# Mutating a minibinder against a bacterial thioesterase domain

The target is a thioesterase domain-containing protein from unclassified Desulfobacterales, possibly one domain of it: MDGFKTRRVIRLKETDGAGVIFFVNYFAFAHETYELFMEEIGYSLGRIIQQESFLLPIVHAESDYHRMLKLEDSITIVLNVSRIGRTSFTVVYDYFLEDEELAATVKTVHVCVDKTTLKKRPIPEELRQALEEYEKA

The starting design is a 66-residue minibinder: SLFFLALTVKPGEERTVTVDFDPFDSSVVDDDGDKIKATATITVSRNKEGPLRIVIDIKIYLVKSN

Computed backbone of the complex, before any changes:
Amino acid sequence: MDGFKTRRVIRLKETDGAGVIFFVNYFAFAHETYELFMEEIGYSLGRIIQQESFLLPIVHAESDYHRMLKLEDSITIVLNVSRIGRTSFTVVYDYFLEDEELAATVKTVHVCVDKTTLKKRPIPEELRQALEEYEKA
Amino acid sequence: SLFFLALTVKPGEERTVTVDFDPFDSSVVDDDGDKIKATATITVSRNKEGPLRIVIDIKIYLVKSN
Repeated sequence: MDGFKTRRVIRLKETDGAGVIFFVNYFAFAHETYELFMEEIGYSLGRIIQQESFLLPIVHAESDYHRMLKLEDSITIVLNVSRIGRTSFTVVYDYFLEDEELAATVKTVHVCVDKTTLKKRPIPEELRQALEEYEKA
Repeated sequence: SLFFLALTVKPGEERTVTVDFDPFDSSVVDDDGDKIKATATITVSRNKEGPLRIVIDIKIYLVKSN
């Protein structure tokens, strides 16, 4: 498995009374992975909000669920960049069980906008180059 | 809310809900104090084979202070 990786174990607080994960937590896990990834490439969300002239809001997300995750399942979340356009990029999060079975996929589309006008703008060149290191052809 | 929505979607059905939220928890404002707000349209669907699918479309906009 290539890409930026995080691991976690499904905890009781993330599940219903039958020990099955609430589906909203897939997005929460994806977002946590995204925060760690952006920090790793030098563009932590705190830096962007506090210091940069642009924002990277999510404008679209989708998810597909293939296998129910349950309490105490151990998963690896693999982040890849699937597309980099002029003003937007797409991130894909694949949720693998220990036996490498794909349990779920989350995709998010991020758009680079000017912080004050919210108009689309080109992804800064340095950020584009960092994202390209994780682009899966 | 999204949890309950997913529980009620039968194979071949879909349901849509719209939610307003503050994507930056008021941490990002312009010099005039304008805030960034967002509206999410969330569609939960289940195909006949049973897999659950969620699609979220988000629009962001400025709300003028005063």

The binder's fourth strand pairs with the target strand running from Val59 to Tyr65. Its helix lies against target Phe22 and Phe23, and a loop reaches target Ile49 and Leu55.

Nothing here was made or tested, so all structures and binding effects are predictions. Each variant is built on, and compared with, the best design so far, called the current lead. Residues belong to the binder unless labelled as the target's.

## L2K, V28S, L52Q and R53I

Leu2 has no steady contact, while Val28 touches target Ile49, Leu55 and Lys115. On the pairing strand, Leu52 lies against target Phe23 and Tyr65, and Arg53 forms salt bridges with target Glu62 and Asp64.

Carrying these mutations, the binder is probably far weaker, and it cannot be placed reliably. Losing both hydrophobic packing and charge pairing could explain this.

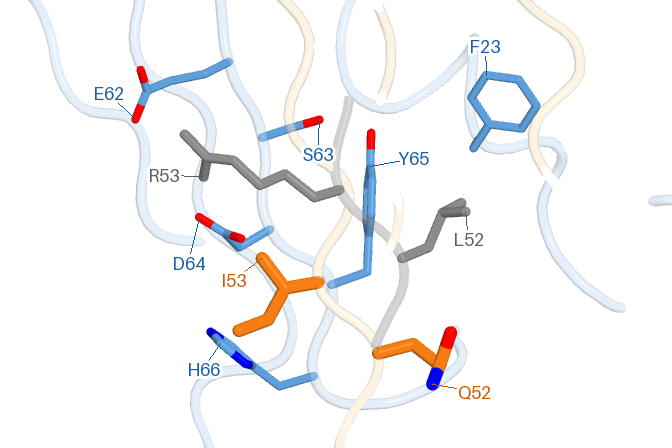
L52Q and R53I overlaid on the earlier pose near target Phe23, Glu62, Asp64 and Tyr65, with old side chains gray, new ones orange and target residues blue. Only one of the repeated predictions is pictured each time, with dashes for its possible hydrogen bonds; only those that persist from model to model count as bonds in the text.

## L2V, F24Q and D57E

Leu2 makes no lasting contact, loop residue Phe24 rests against target Ile49 and Leu55, and Asp57 hydrogen-bonds to target His60.

These mutations are predicted to make the design bind worse, and its position becomes uncertain. Glutamine may suit the hydrophobic patch poorly, or glutamate may overreach the histidine.

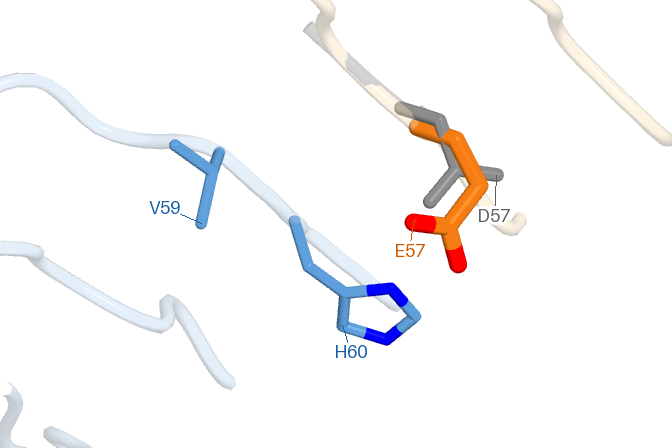
D57E beside target Val59 and His60.

## S27Y, D31I and P51K

Ser27 in the loop grazes target Ile49, Asp31 in the second strand has no steady partner, and Pro51 brushes target Tyr65.

Following these mutations, the modelled complex is more stable, and this variant becomes the current lead. Tyr27 settles against target Ile49, Ile31 lightly meets target Thr116, and Lys51 skims target Tyr65 and His66, though Val28 loses target Lys115. An aromatic ring covers more hydrophobic surface than serine, which may help, but its contribution is not isolated.

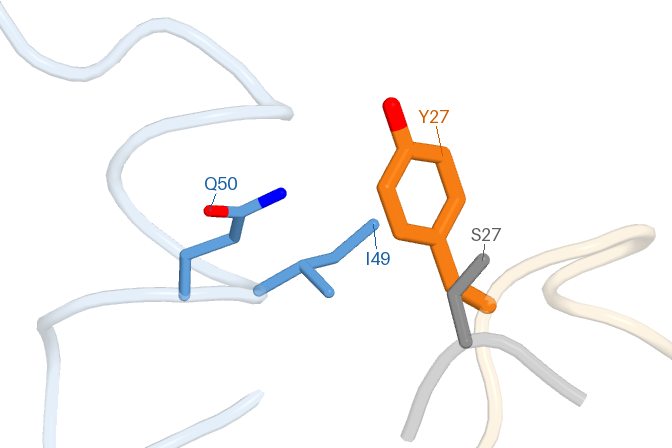
S27Y beside target Ile49 and Gln50.

## D25L

Asp25 sits in the loop without a regular target contact.

With D25L, the binder is probably about as strong as the current lead, which stays. Leucine finds no partner either. The contacts of Tyr27 with target Ile49 and Ile60 with target Leu118 drop out, at no evident cost.

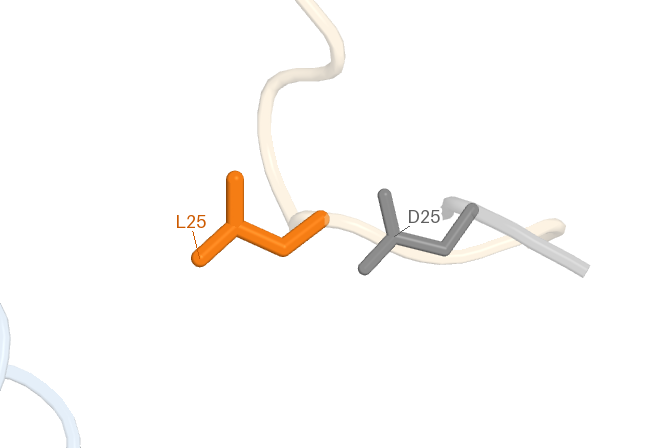
D25L with the old binder overlaid on the new pose and no target residue close enough to draw.

## F3Q

In the current lead, Phe3 of the helix leans against target Phe22.

F3Q is predicted to improve binding and is carried forward. Gln3 touches target Phe22 and Phe23, and hydrogen-bonds to target Asp16 and the backbone of target Ile21 and Phe23. Leu2 also gains contact with target Phe23.

This single mutation can take the credit. The target loop offers polar backbone groups among its hydrophobic side chains, and an amide, which both donates and accepts hydrogen bonds, likely satisfies them as a phenyl ring cannot.

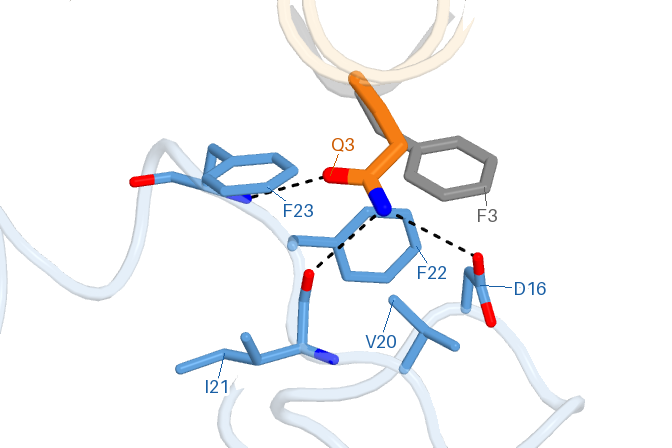
F3Q among target Asp16, Ile21, Phe22 and Phe23.

## I31E

Ile31 now rests against target Thr116.

Following I31E, the computed complex is about equally stable, so isoleucine stays. Glutamate makes no steady contact, suggesting that the threonine contact contributes little.

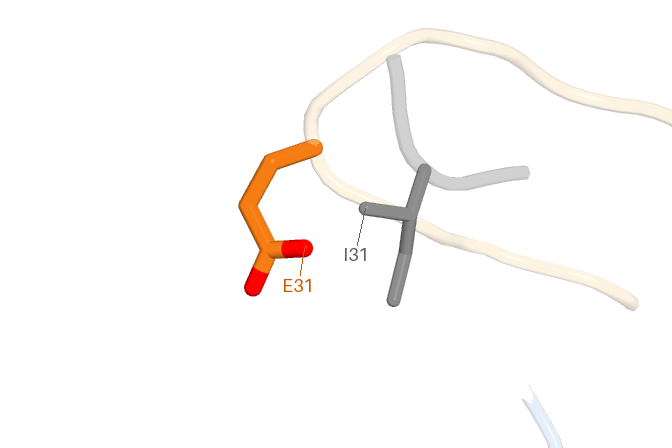
I31E with the old binder overlaid on the new pose and no target residue within drawing range.

## Q3E, L52I, R53V and I56Y

Gln3 bonds to the target loop, Leu52 touches target Phe23 and Tyr65, Arg53 holds the salt bridges, and Ile56 meets target Phe27.

This variant is probably a far weaker binder. Glu3 keeps its bond to the target Phe23 backbone but loses those to target Asp16 and Ile21, and Val53 forms no salt bridge. Ile52 and Tyr56 retain the old contacts, although Ile54 loses target Phe27. A likely problem is that glutamate cannot donate hydrogen bonds as the amide does, and it brings negative charge near an aspartate.

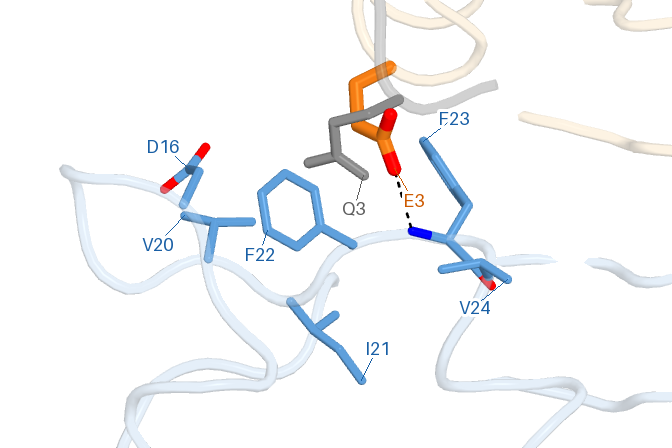
Q3E near target Asp16, Ile21, Phe22 and Phe23.

## Q3W, I54K, I58F and L62F

Alongside Gln3 at the target loop, this variant changes Ile54, which touches target Phe27 and Tyr65, Ile58, which touches target Ile58 and Val59, and Leu62, which touches target Leu118.

The mutations make predicted binding much worse, and no dependable pose emerges. Tryptophan cannot reproduce the amide's bonding, and the other replacements may crowd the paired strands.

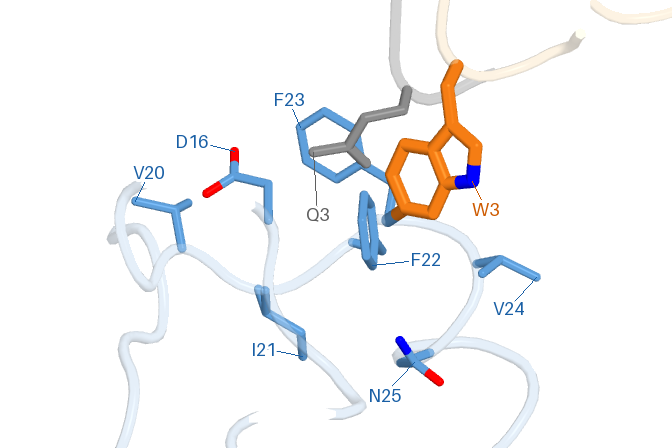
Q3W by target Asp16, Ile21, Phe22 and Phe23.

## L7A, Y27F, I36M and L52F

Leu7 grazes target Asp16 and Phe23, Tyr27 touches target Ile49, Ile36 touches target Leu118, and Leu52 sits against target Phe23 and Tyr65.

Following these mutations, predicted stability is about the same, and the current lead stays. Met36 and Phe52 keep the old partners, suggesting room for other hydrophobic shapes, while Ala7 and Phe27 make no steady contact. Gln3 loses its bonds to target Asp16 and Ile21, perhaps offset by Lys51 and Arg53 drawing closer to target His66 and Asp64, respectively.

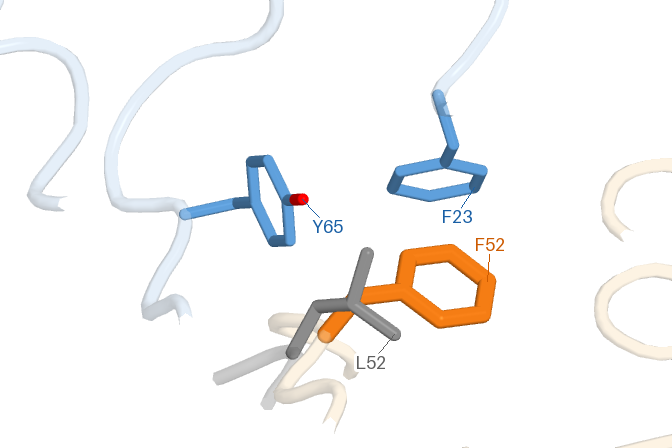
L52F against target Phe23 and Tyr65.

## Q3N, I54T, I58P and I60M

Gln3 bonds to the target loop, and Ile54 touches target Phe27 and Tyr65. Ile58 pairs its backbone with target Val59, and Ile60 meets target Pro57.

Carrying these mutations, the binder is probably much weaker. The shorter Asn3 keeps the backbone bonds but misses target Asp16. Thr54 hydrogen-bonds to target Tyr65 but leaves target Phe27, while Met60 retains target Pro57. Pro58 loses the backbone bond to target Val59. Proline has no amide hydrogen to donate, so it plausibly interrupts the strand pairing.

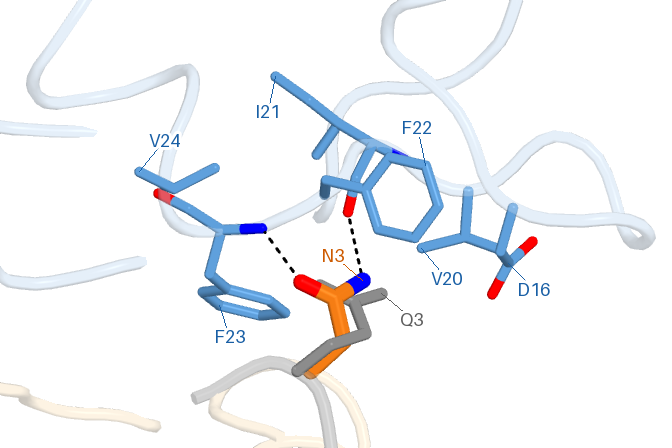
Q3N near target Asp16, Ile21, Phe22 and Phe23.

## Q3W, I54Q, I56G and I58L

Besides Gln3, this variant replaces the isoleucines whose backbones pair with target Ser63, Ala61 and Val59. Their side chains cover target Tyr65, Phe27 and Ile58.

These mutations are expected to make the design bind far worse, and its placement is unresolved. Isoleucine favors strands, whereas glycine adds flexibility and removes packing, so the strand may loosen just as the helix loses its amide.

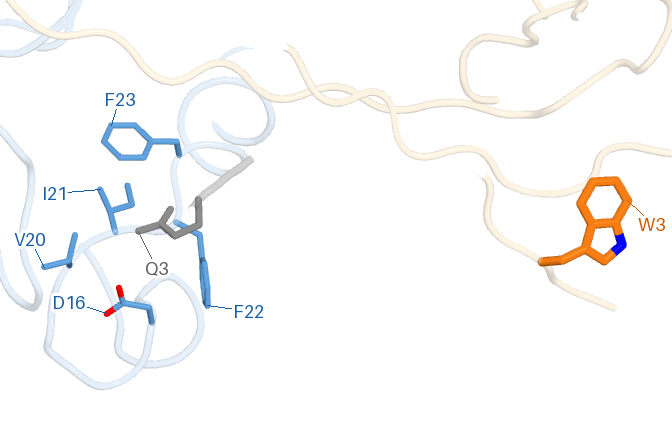
Q3W overlaid on the earlier pose near target Asp16, Ile21, Phe22 and Phe23.

## R15K

Arg15, in the first strand, has no steady contact with the target.

After R15K, the modelled complex is about as stable, and arginine is retained. Lysine keeps the charge and likewise stays clear of the target. Arg53 moves closer to target Asp64 without evident benefit.

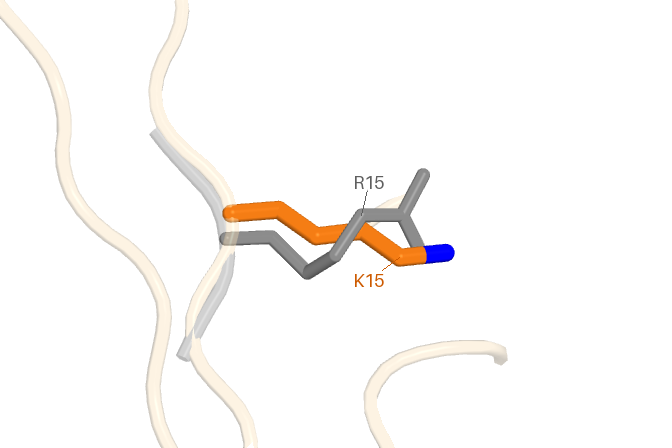
R15K, with no target residue near enough to draw.

## F24I, I54E, I60R and L62R

Phe24 touches target Leu55, Ile54 touches target Phe27 and Tyr65, Ile60 meets target Pro57, and Leu62 meets target Leu118.

The variant probably binds about as well as the current lead, which stays. Ile24 and Arg62 lack steady contacts. Glu54 preserves strand pairing and hydrogen-bonds to target Ser63 and Tyr65, while Arg60 keeps target Pro57 and bonds to the target Ile58 backbone. These polar contacts may compensate for lost packing, so position 54 need not be hydrophobic.

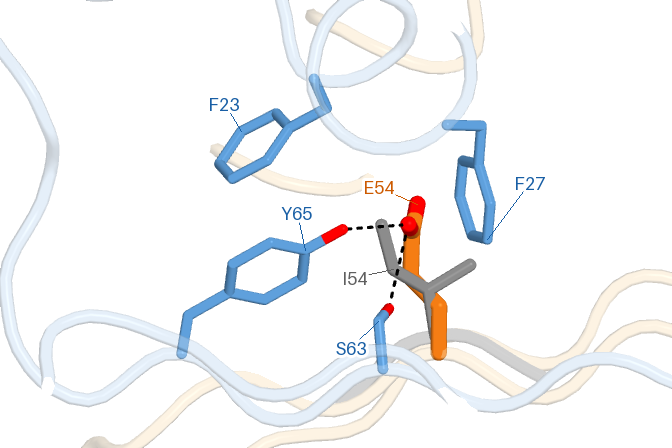
I54E among target Phe23, Phe27, Ser63 and Tyr65.

## Q3Y, K51S, R53N and I56V

Gln3 bonds to the target loop, Lys51 skims target Tyr65 and His66, Arg53 pairs with target Glu62 and Asp64, and Ile56 touches target Phe27.

Together the mutations make predicted binding far worse. Tyr3 touches target Val20, Phe22 and Phe23 without hydrogen bonding, and Ser51 only grazes target Tyr65. Asn53 bonds to target Asp64 and the target Ser63 backbone but carries no charge, and Val56 falls short of target Phe27. Any of these losses could contribute.

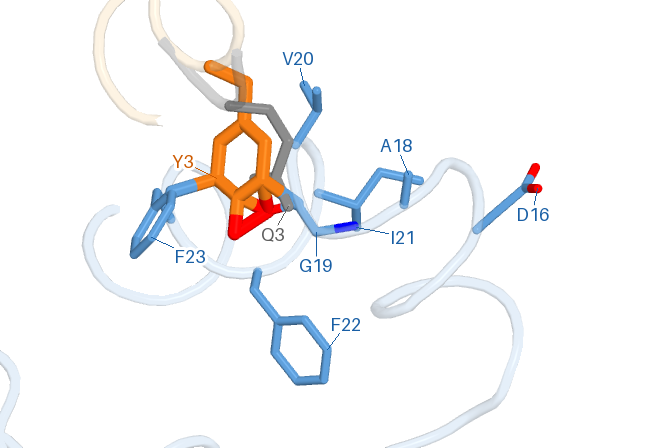
Q3Y near target Asp16, Val20, Phe22 and Phe23.

## S26G

Ser26 lies in the loop with no steady target partner.

Following S26G, computed stability is essentially unchanged, so serine stays. Glycine makes no contact either, and any added flexibility seems tolerated here.

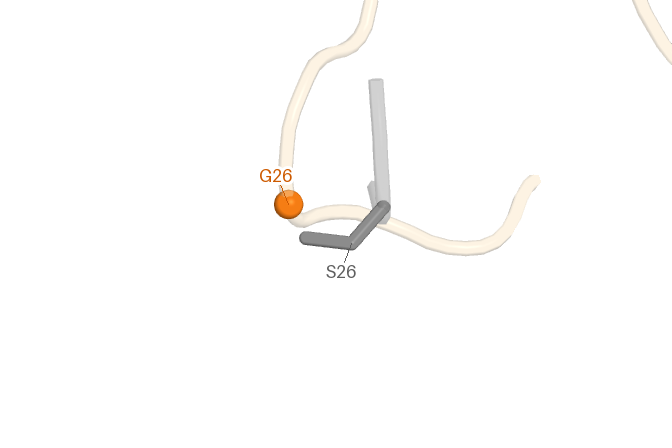
S26G, with no target residue close enough to show.

## A6V, D34K, I36L and I60P

Ala6 in the helix touches target Phe23. In the third strand, Asp34 has no steady partner and Ile36 meets target Leu118, while Ile60 rests against target Pro57.

Carrying these mutations, the binder is probably stronger, and it becomes the current lead. Val6, Leu36 and Pro60 keep the same partners, and Lys34 has none. Elsewhere, Leu2 gains target Phe27, Phe24 moves from target Leu55 to target Phe27 and Ile58, and Ile31 leaves target Thr116.

Better hydrophobic packing may explain the gain, though no one mutation can be credited. Unlike Ile58, Ile60 had no backbone bond to the target for proline to break.

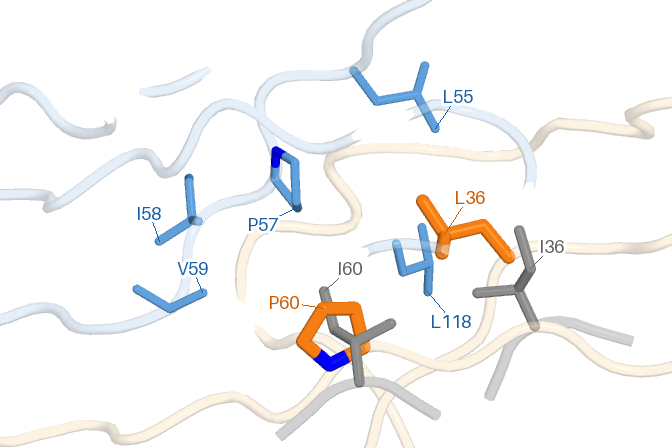
I60P and I36L near target Pro57 and Leu118.

## D20P, D25L and S26G

In the current lead's loop, Asp20 has no steady partner, Asp25 grazes target His31, and Ser26 rests against it.

These mutations are predicted to weaken binding. Leu25 now touches target His31, while Pro20 and Gly26 make no steady contact. Phe24 leaves target Phe27, Ile58 and Ala61 for target Ile49. D25L and S26G were each neutral on earlier leads, so the proline, the combination or the loop's altered setting may be what displaces the ring.

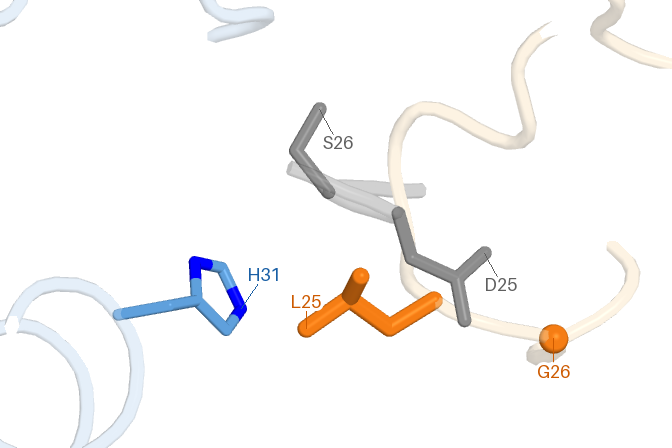
S26G and D25L near target His31, with the old binder overlaid on the new pose.

## S26I, L52F, D57Q and P60I

Ser26 touches target His31, Leu52 touches target Phe23 and Tyr65, Asp57 bonds to target His60, and Pro60 meets target Pro57.

Following these mutations, the modelled complex is far less stable. Ile26 loses its contact, but Phe52, Gln57 and Ile60 keep their partners, and Ile60 adds target Leu118. Leu2 loses target Phe23 and Phe27, and Gln3 loses its bond to target Ile21. The helix may have shifted, though the contacts do not fully explain so large a drop.

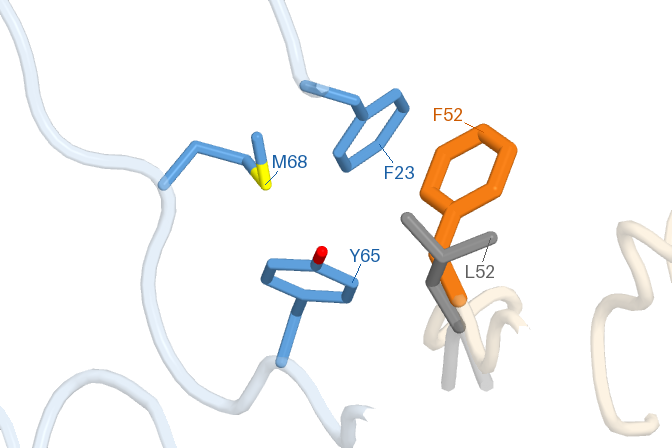
L52F beside target Phe23, Tyr65 and Met68.

## The final design

The best design carries F3Q, A6V, S27Y, D31I, D34K, I36L, P51K and I60P, and is predicted to bind far better than the start, with a confidently modelled interface.

Its sequence is: SLQFLVLTVKPGEERTVTVDFDPFDSYVVDIDGKKLKATATITVSRNKEGKLRIVIDIKPYLVKSN

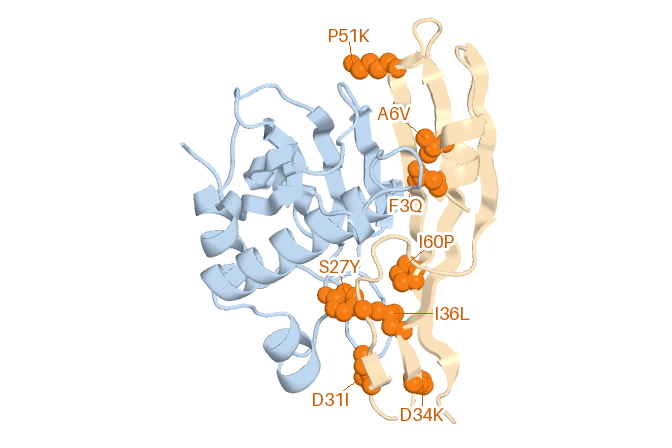
The final complex, with the target pale blue, the binder pale orange and side chains that differ from the start as orange spheres.

## What this target wants from a binder

The predictions favor an unbroken strand pairing from Leu52 to Ile58, with side chains that cover target Phe23, Phe27, Ile58 and Tyr65. Position 54 can accept hydrogen-bonding glutamate in some company. Arg53 supplies positive charge for target Glu62 and Asp64, and Asp57 partners target His60. Every variant replacing Arg53, Ile56, Asp57 or Ile58 fared worse, although always alongside other mutations.

The clearest preference is glutamine at position 3, whose length and amide suit target Asp16 and the nearby backbone. Around it, Leu2 and Val6 cover target Phe23. In the final model's loop, aromatic Phe24 lies against target Phe27, Ile58, Ala61, Val106 and Thr108, while Tyr27 covers target Ile49 and Leu55 to Pro57 and bonds to the target Leu56 backbone.

Positions 15 and 31 appear tolerant. The predictions argue against aromatic or acidic residues at position 3, losing the charge at 53, and placing glycine or proline within the paired stretch.